# Designing a nanobody against Cas2

The target is the CRISPR-associated endonuclease Cas2 from Achromobacter.

Target sequence: MAHYFIAYDLTNASQERYQELEDLIESLGTSVHLQYSVFYLRSNMELKALRDTIGTKINKNEKLMVIDAKNCIGKGHGNDWDTLLAVWKRP

Starting nanobody, numbered sequentially along the chain: QVQLQESGGGLVQAGGSLRLSCVASGRTFGLKAMVWFRQAPGKERKFVAAIFKGRTFYAESVKGRFTISRDNAKNTVHLQMNSLKPEDTAVYYCHSIDKEIDVFYWGKGTQVTVSS

Predicted structure:
Amino acid sequence: MAHYFIAYDLTNASQERYQELEDLIESLGTSVHLQYSVFYLRSNMELKALRDTIGTKINKNEKLMVIDAKNCIGKGHGNDWDTLLAVWKRP
Amino acid sequence: QVQLQESGGGLVQAGGSLRLSCVASGRTFGLKAMVWFRQAPGKERKFVAAIFKGRTFYAESVKGRFTISRDNAKNTVHLQMNSLKPEDTAVYYCHSIDKEIDVFYWGKGTQVTVSS
Repeated sequence: MAHYFIAYDLTNASQERYQELEDLIESLGTSVHLQYSVFYLRSNMELKALRDTIGTKINKNEKLMVIDAKNCIGKGHGNDWDTLLAVWKRP
Repeated sequence: QVQLQESGGGLVQAGGSLRLSCVASGRTFGLKAMVWFRQAPGKERKFVAAIFKGRTFYAESVKGRFTISRDNAKNTVHLQMNSLKPEDTAVYYCHSIDKEIDVFYWGKGTQVTVSS
């Protein structure tokens, strides 16, 4: 199991496009929606596979980054950070 | 416990069609997303299609040719594969997550071979 952070920029996207992308990310593992365009994702998928999969919903001029993280520190997320830590510590 | 069992693989000529099925059994209540992956010999496992919350998602390489669907009453997901190409040759795996207990399930896979 690995810990991922997923960050993206969509351009002039509808609310429906944002919801589709969020649902796709949620389908790939246990996730926490941390910021408008940032997710934590715990998954057994490999880094490249995650980038390719999520990338199916990222258009030519848009951006996607998938980070395989060994540690993380945040500020300002409140209960969402507690949820992230609880998922992170799972065996 | 959940078991995922794939079926419907086989040998087919290029341009042909196959329909894969994945049946989930056991404690299936918590399963929300159903995902197909495939793995060609010597290559990484790659995403093919997913169904989650009534939405479908496809890898670019299969978009327009493959259709994922779900029969919740039978705990079954299907992958209709049309216009098959030799590069679709792989072992196809069914995958799901029980998010309530954070457990990931994989089927044993079904071989699809597309001859030119």

All structures and binding outcomes here are predictions from modelled complexes of target and binder, not measurements.

## Trial 1

Problem: The starting binder, our first baseline, has no reliable pose from which to read contacts. What does F52T in its CDR2 do?

Solution: The variant is less likely to bind, by the model, and is dropped. It also lacks a reliable pose, so contacts cannot explain why.

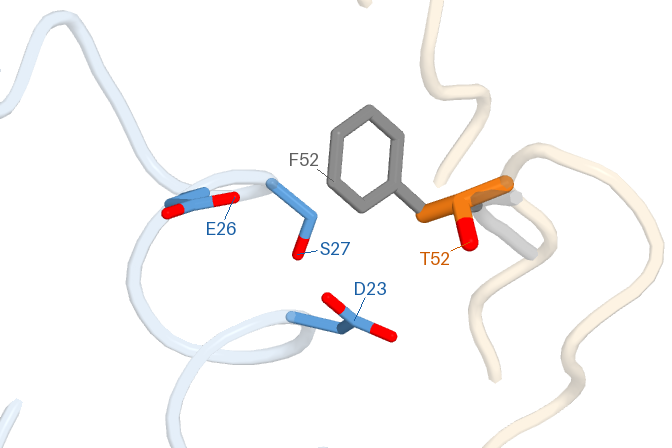
F52T near target Asp23, Glu26 and Ser27, with the old side chain gray, the new one orange and target residues blue. These views use one predicted model apiece and draw its polar contacts as dashes; some don't hold up in repeat predictions, and the text doesn't count them.

## Trial 2

Problem: Still without defined contacts, how does the binder respond to A33S in CDR1 plus F104Q in CDR3?

Solution: Predicted binding is about the same, and the pose remains uncertain. Neither substitution is kept.

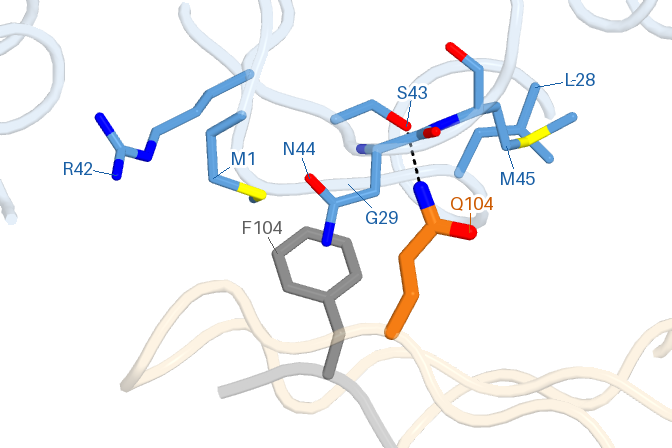
F104Q near target Met1, Ser43 and Asn44.

## Trial 3

Problem: What follows from F52Y in CDR2 and I101L in CDR3 of the same starting binder?

Solution: The modelled interface improves, giving a new baseline with a defined pose. Binder Tyr52 lies against target Asp23, Glu26 and Ser27 and hydrogen-bonds to Glu26, while binder Leu101 grazes target Arg90. Tyrosine makes the fuller contact, but neither substitution is tested alone.

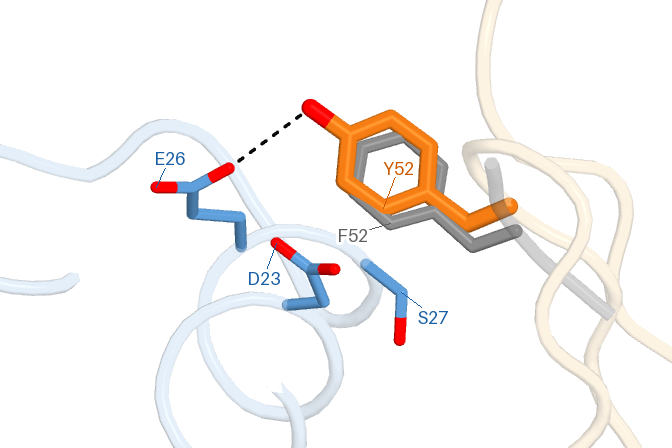
F52Y beside target Asp23, Glu26 and Ser27.

## Trial 4

Problem: In CDR3, Lys99 only brushes target Glu26, Gly29, Thr30 and Arg90. Does K99H matter?

Solution: The modelled interface holds about level, and the baseline stays. Histidine just reaches target Thr30, so one marginal contact seems to replace others.

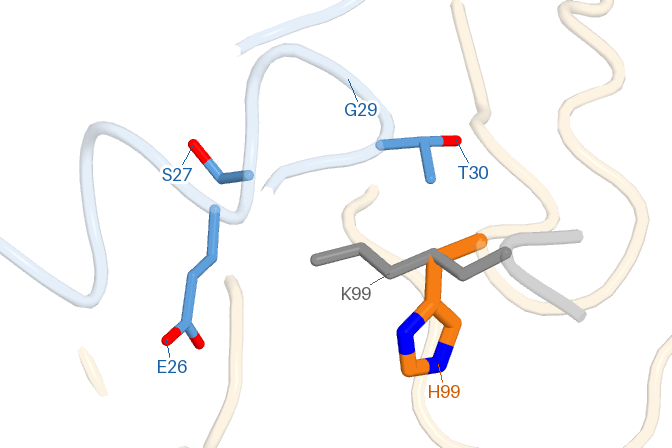
K99H near target Glu26, Gly29 and Thr30.

## Trial 5

Problem: In CDR2, Tyr52 hydrogen-bonds to target Glu26, and Phe57 rests on target Asp23, Leu24 and Lys57. What do Y52K and F57W do together?

Solution: The variant is far less likely to bind, by the model, and is discarded. No reliable pose remains. Lysine lacks a flat ring to lay on this helix, and tryptophan may be too bulky; either could be responsible.

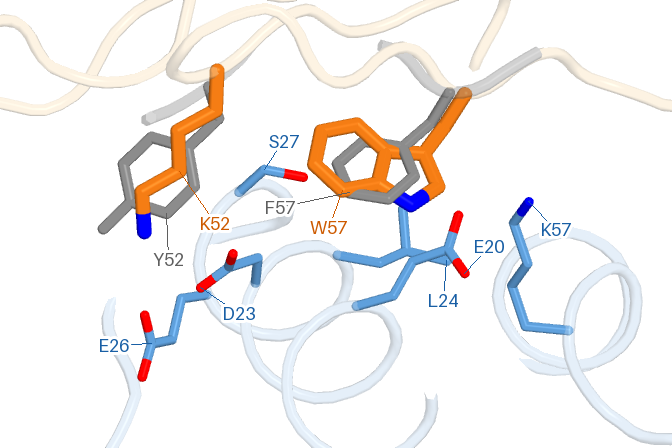
Y52K and F57W near target Asp23, Leu24, Glu26 and Lys57.

## Trial 6

Problem: In CDR3, Asp102 forms salt bridges with target Arg42 and Arg90 and a hydrogen bond with Thr30. Binder Phe104 lies against target Met1, Ser43 and Asn44. How do D102A and F104D fare?

Solution: The modelled interface improves, and both enter the baseline. Binder Ala102 still meets target Arg90, while binder Asp104 skims target Met1 and Asn44. With the salt bridges gone, these contacts do not explain the gain.

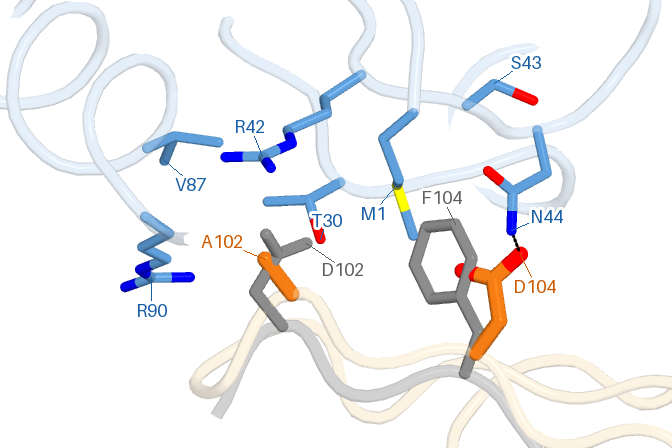
D102A and F104D near target Met1, Arg42, Asn44 and Arg90.

## Trial 7

Problem: Ala33 in CDR1 sits against target Ser27, which Ala50 in CDR2 lightly touches. What is the effect of A33Y with A50H?

Solution: The modelled interface deteriorates sharply, so both alanines stay. The binder can no longer be placed reliably, perhaps because one or both rings crowd the target helix.

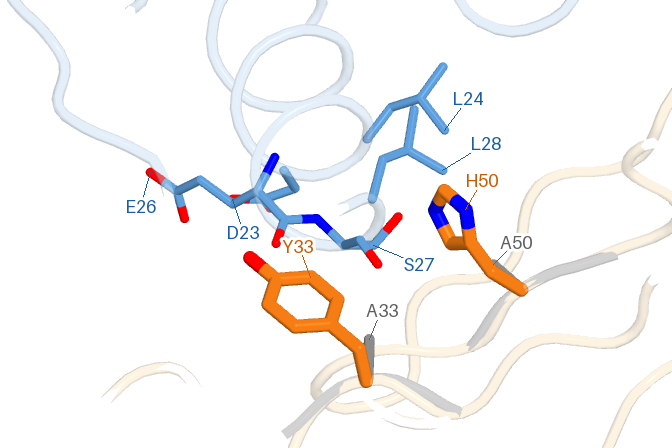
A33Y and A50H laid onto the baseline's pose, near target Leu24, Ser27 and Leu28.

## Trial 8

Problem: With binder Ala33 still against target Ser27, what does A33S do alone?

Solution: This design is more likely to bind, by the model, and becomes the baseline. Serine keeps the contact and hydrogen-bonds to the backbone of target Ser27, suggesting that a small donor suits this spot. Binder Glu44 now meets target Lys48, and the binder's Ala102 backbone and Asp104 hydrogen-bond to target Arg42 and Ser43, respectively. In trial 2, F104Q or the unsettled pose may have masked the benefit.

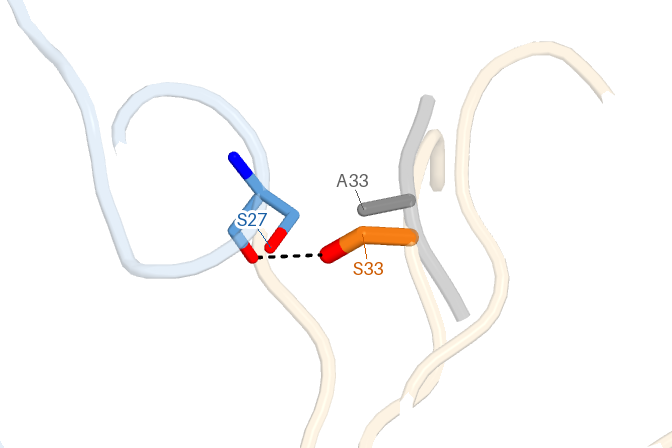
A33S beside target Ser27.

## Trial 9

Problem: Ile97 in CDR3 rests on target Gly29. What happens with I97T?

Solution: The modelled interface improves greatly, and threonine joins the baseline. It still touches target Gly29, and the gains lie nearby: binder Val35 meets target Met45, binder His95 hydrogen-bonds to target Asn44, and binder Lys99 to the target's Gly29 backbone. The smaller, more polar side chain probably lets its neighbours settle closer.

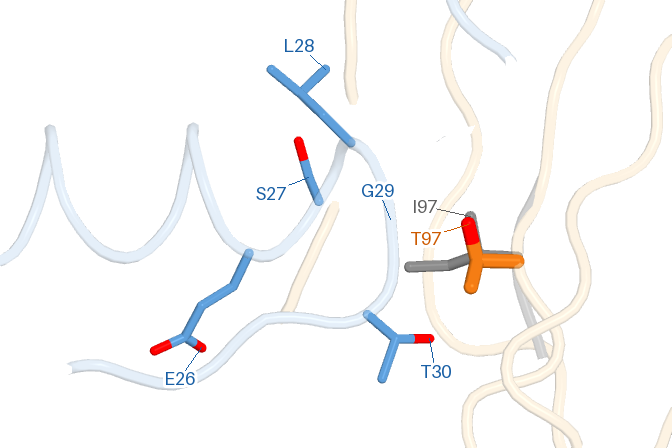
I97T near target Leu28, Gly29 and Thr30.

## Trial 10

Problem: Target Glu26 has a hydrogen bond with binder Tyr52 and a salt bridge with binder Lys53. How do Y52Q and K53R affect this CDR2 patch?

Solution: The modelled interface deteriorates greatly, and the baseline stands. Both links to target Glu26 survive, and arginine adds a salt bridge to target Asp23. However, the pose shifts and binder Ser33 loses its hydrogen bond. Lost ring packing is a plausible cause, though K53R may contribute.

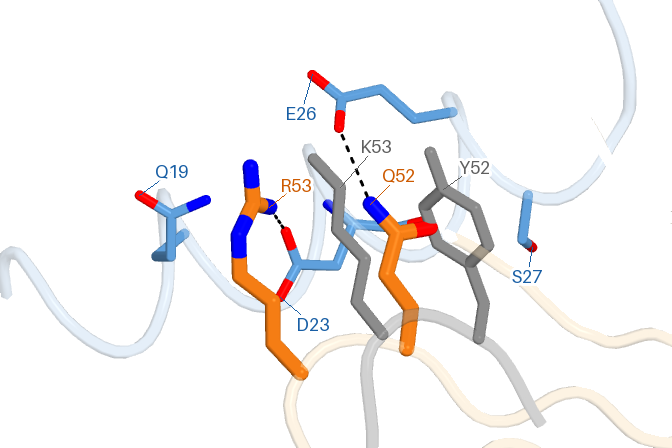
Y52Q and K53R near target Asp23, Glu26 and Ser27.

## Trial 11

Problem: Binder Phe57 covers target Glu20, Asp23, Leu24 and Lys57. Binder Asp104 touches target Met1 and hydrogen-bonds to Ser43 and Asn44. What comes of F57I with D104E?

Solution: Binding is less likely, by the model, and the pair is dropped. Isoleucine misses target Lys57, while position 104 loses target Met1 and the hydrogen bond from its own backbone to target Asn44. Either loss could account for the result.

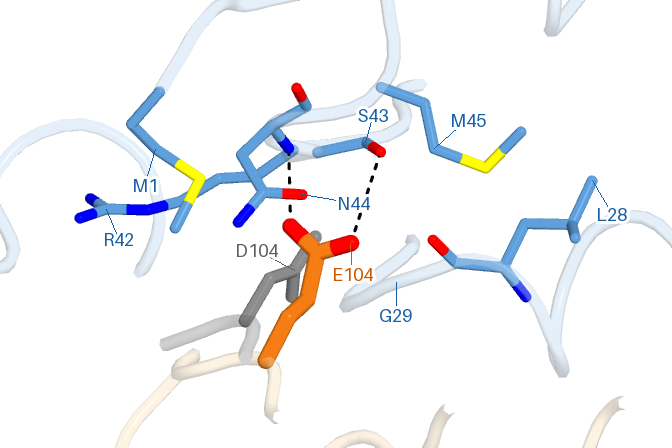
D104E near target Met1, Ser43 and Asn44.

## Trial 12

Problem: Binder Phe57 spans target Glu20, Asp23, Leu24 and Lys57. What does F57S do by itself?

Solution: The modelled interface deteriorates markedly, so phenylalanine stays. Serine scarcely reaches target Leu24 and Lys57, and binder Tyr52 loses its hold on target Glu26. The ring probably both covers this helical surface and steadies its neighbour.

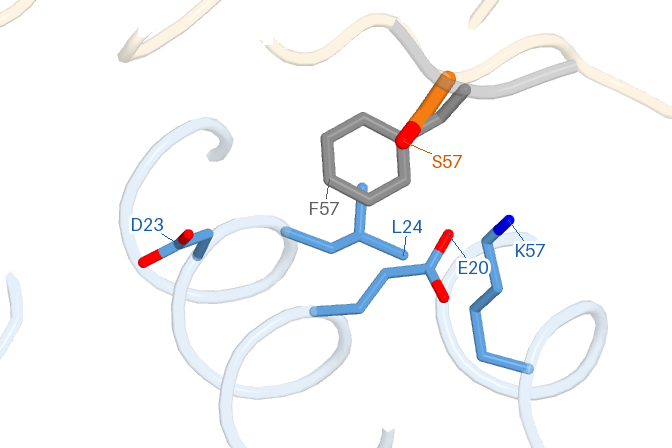
F57S near target Glu20, Asp23, Leu24 and Lys57.

## Trial 13

Problem: Binder Tyr52 lies on the target helix, hydrogen-bonded to Glu26, while Val103 in CDR3 grazes target Met1. What about Y52F with V103T?

Solution: Predicted binding is essentially unchanged, and the baseline is retained. Phenylalanine covers target Asp23, Glu26 and Ser27 without the hydrogen bond, and threonine remains peripheral. The ring seems to matter more than its hydroxyl, although new contacts, including a salt bridge from binder Arg45 to target Glu46, may compensate.

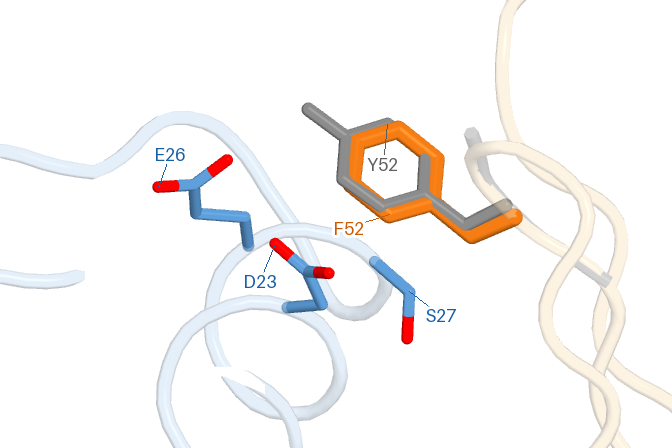
Y52F beside target Asp23, Glu26 and Ser27.

## Trial 14

Problem: Arg55 in CDR2 forms salt bridges with target Glu16 and Asp23, and binder Thr97 touches target Gly29. How do R55S and T97I fare?

Solution: Binding becomes far less likely, by the model, and neither is kept. The variant has no reliable pose. The trial 8 design had one and differs only in having Arg55, which implicates R55S, probably through the lost salt bridges.

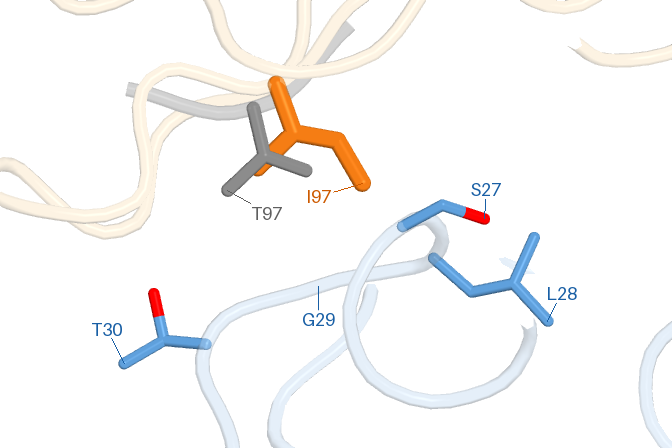
T97I near target Leu28, Gly29 and Thr30.

## Trial 15

Problem: Binder Lys99 now hydrogen-bonds to the target backbone at Glu26 and Gly29. What does K99V do?

Solution: The modelled interface deteriorates steeply, so lysine remains. Valine merely brushes target Arg90, and binder His95 loses its bond to target Asn44. Valine's side chain cannot donate hydrogen bonds, which likely explains the cost. Histidine may have been tolerated in trial 4 because lysine had not yet formed these bonds.

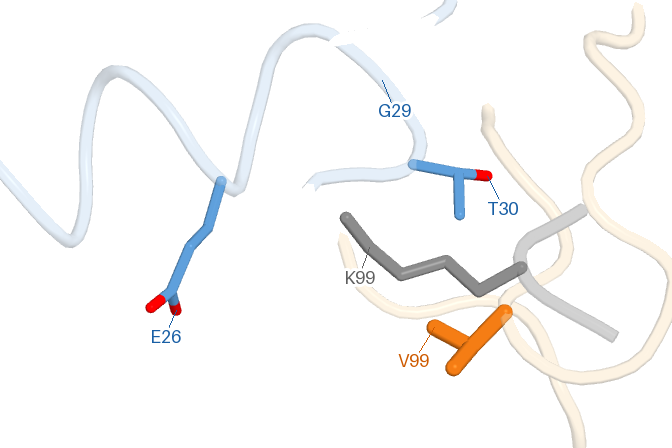
K99V near target Glu26, Gly29 and Thr30.

## Trial 16

Problem: Binder Arg55 pairs with target Glu16 and Asp23, and the backbone of Glu100 in CDR3 hydrogen-bonds to target Arg90. What follows R55K with E100Y?

Solution: The variant is much less likely to bind, by the model, and is set aside. Its placement becomes uncertain. Lysine may not bridge the acids as arginine's broad tip does, or losing a negative charge near target Arg90 may hurt.

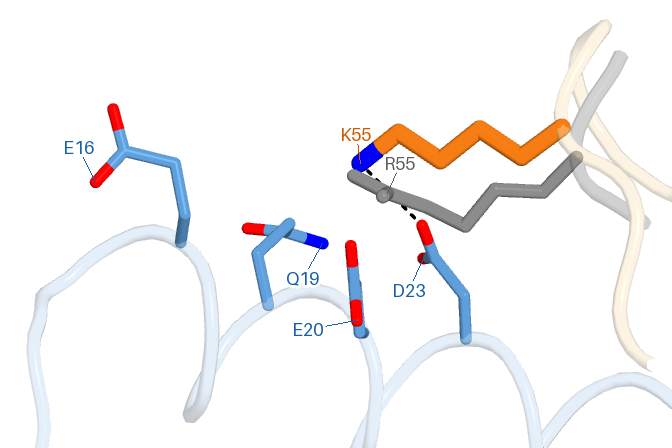
R55K near target Glu16, Glu20 and Asp23.

## Trial 17

Problem: Binder Tyr52 lies across target Asp23, Glu26 and Ser27. What is the effect of Y52N alone?

Solution: The modelled interface deteriorates severely, and tyrosine stays. Asparagine hydrogen-bonds to the target's Asp23 backbone, but the pose shifts and binder Ser33 loses its bond to target Ser27. A polar contact apparently cannot replace the ring's packing.

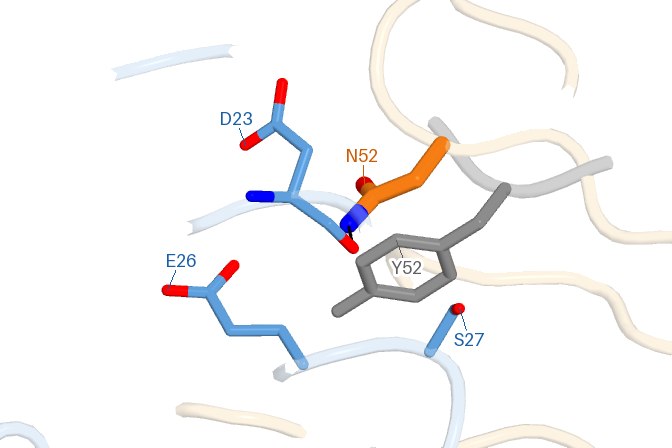
Y52N beside target Asp23, Glu26 and Ser27.

## The best design and what this target wants

The best design comes from trial 9 and carries A33S, F52Y, I97T, I101L, D102A and F104D. By the model, it is far more likely to bind than the start, and its interface is confidently predicted.

Final sequence: QVQLQESGGGLVQAGGSLRLSCVASGRTFGLKSMVWFRQAPGKERKFVAAIYKGRTFYAESVKGRFTISRDNAKNTVHLQMNSLKPEDTAVYYCHSTDKELAVDYWGKGTQVTVSS

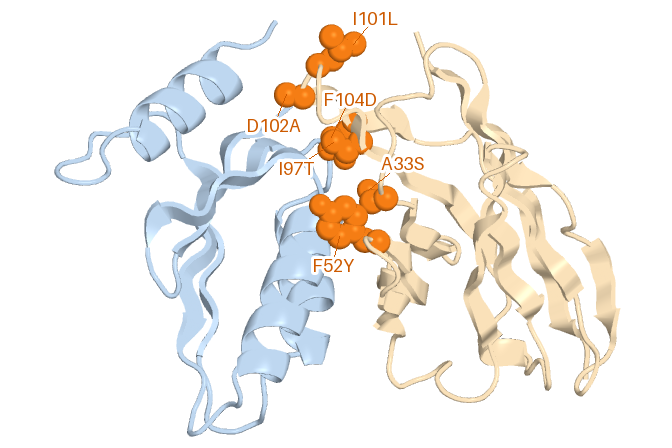
The final complex, with the target pale blue, the binder pale orange and side chains that differ from the start as orange spheres.

Along the target's acidic helix, the predictions favor aromatic packing flanked by positive charge: binder Tyr or Phe at 52, Phe57 and Arg55, with Lys53 adding a salt bridge. Around target Ser27 and Gly29, they favor the binder's small, polar Ser33 and Thr97, with Lys99 reaching the target backbone.

Binder Ala102 and Asp104 are favored as a pair near target Arg42, Ser43 and Asn44. Binder Val35, Phe37, His95 and Trp106 surround target Met45, though no trial varies them.

The predictions argue against non-aromatic residues at binder position 52, serine at 55 or 57, valine at 99, and bulky rings placed together at 33 and 50. They also caution that an added hydrogen bond or salt bridge need not make up for lost packing.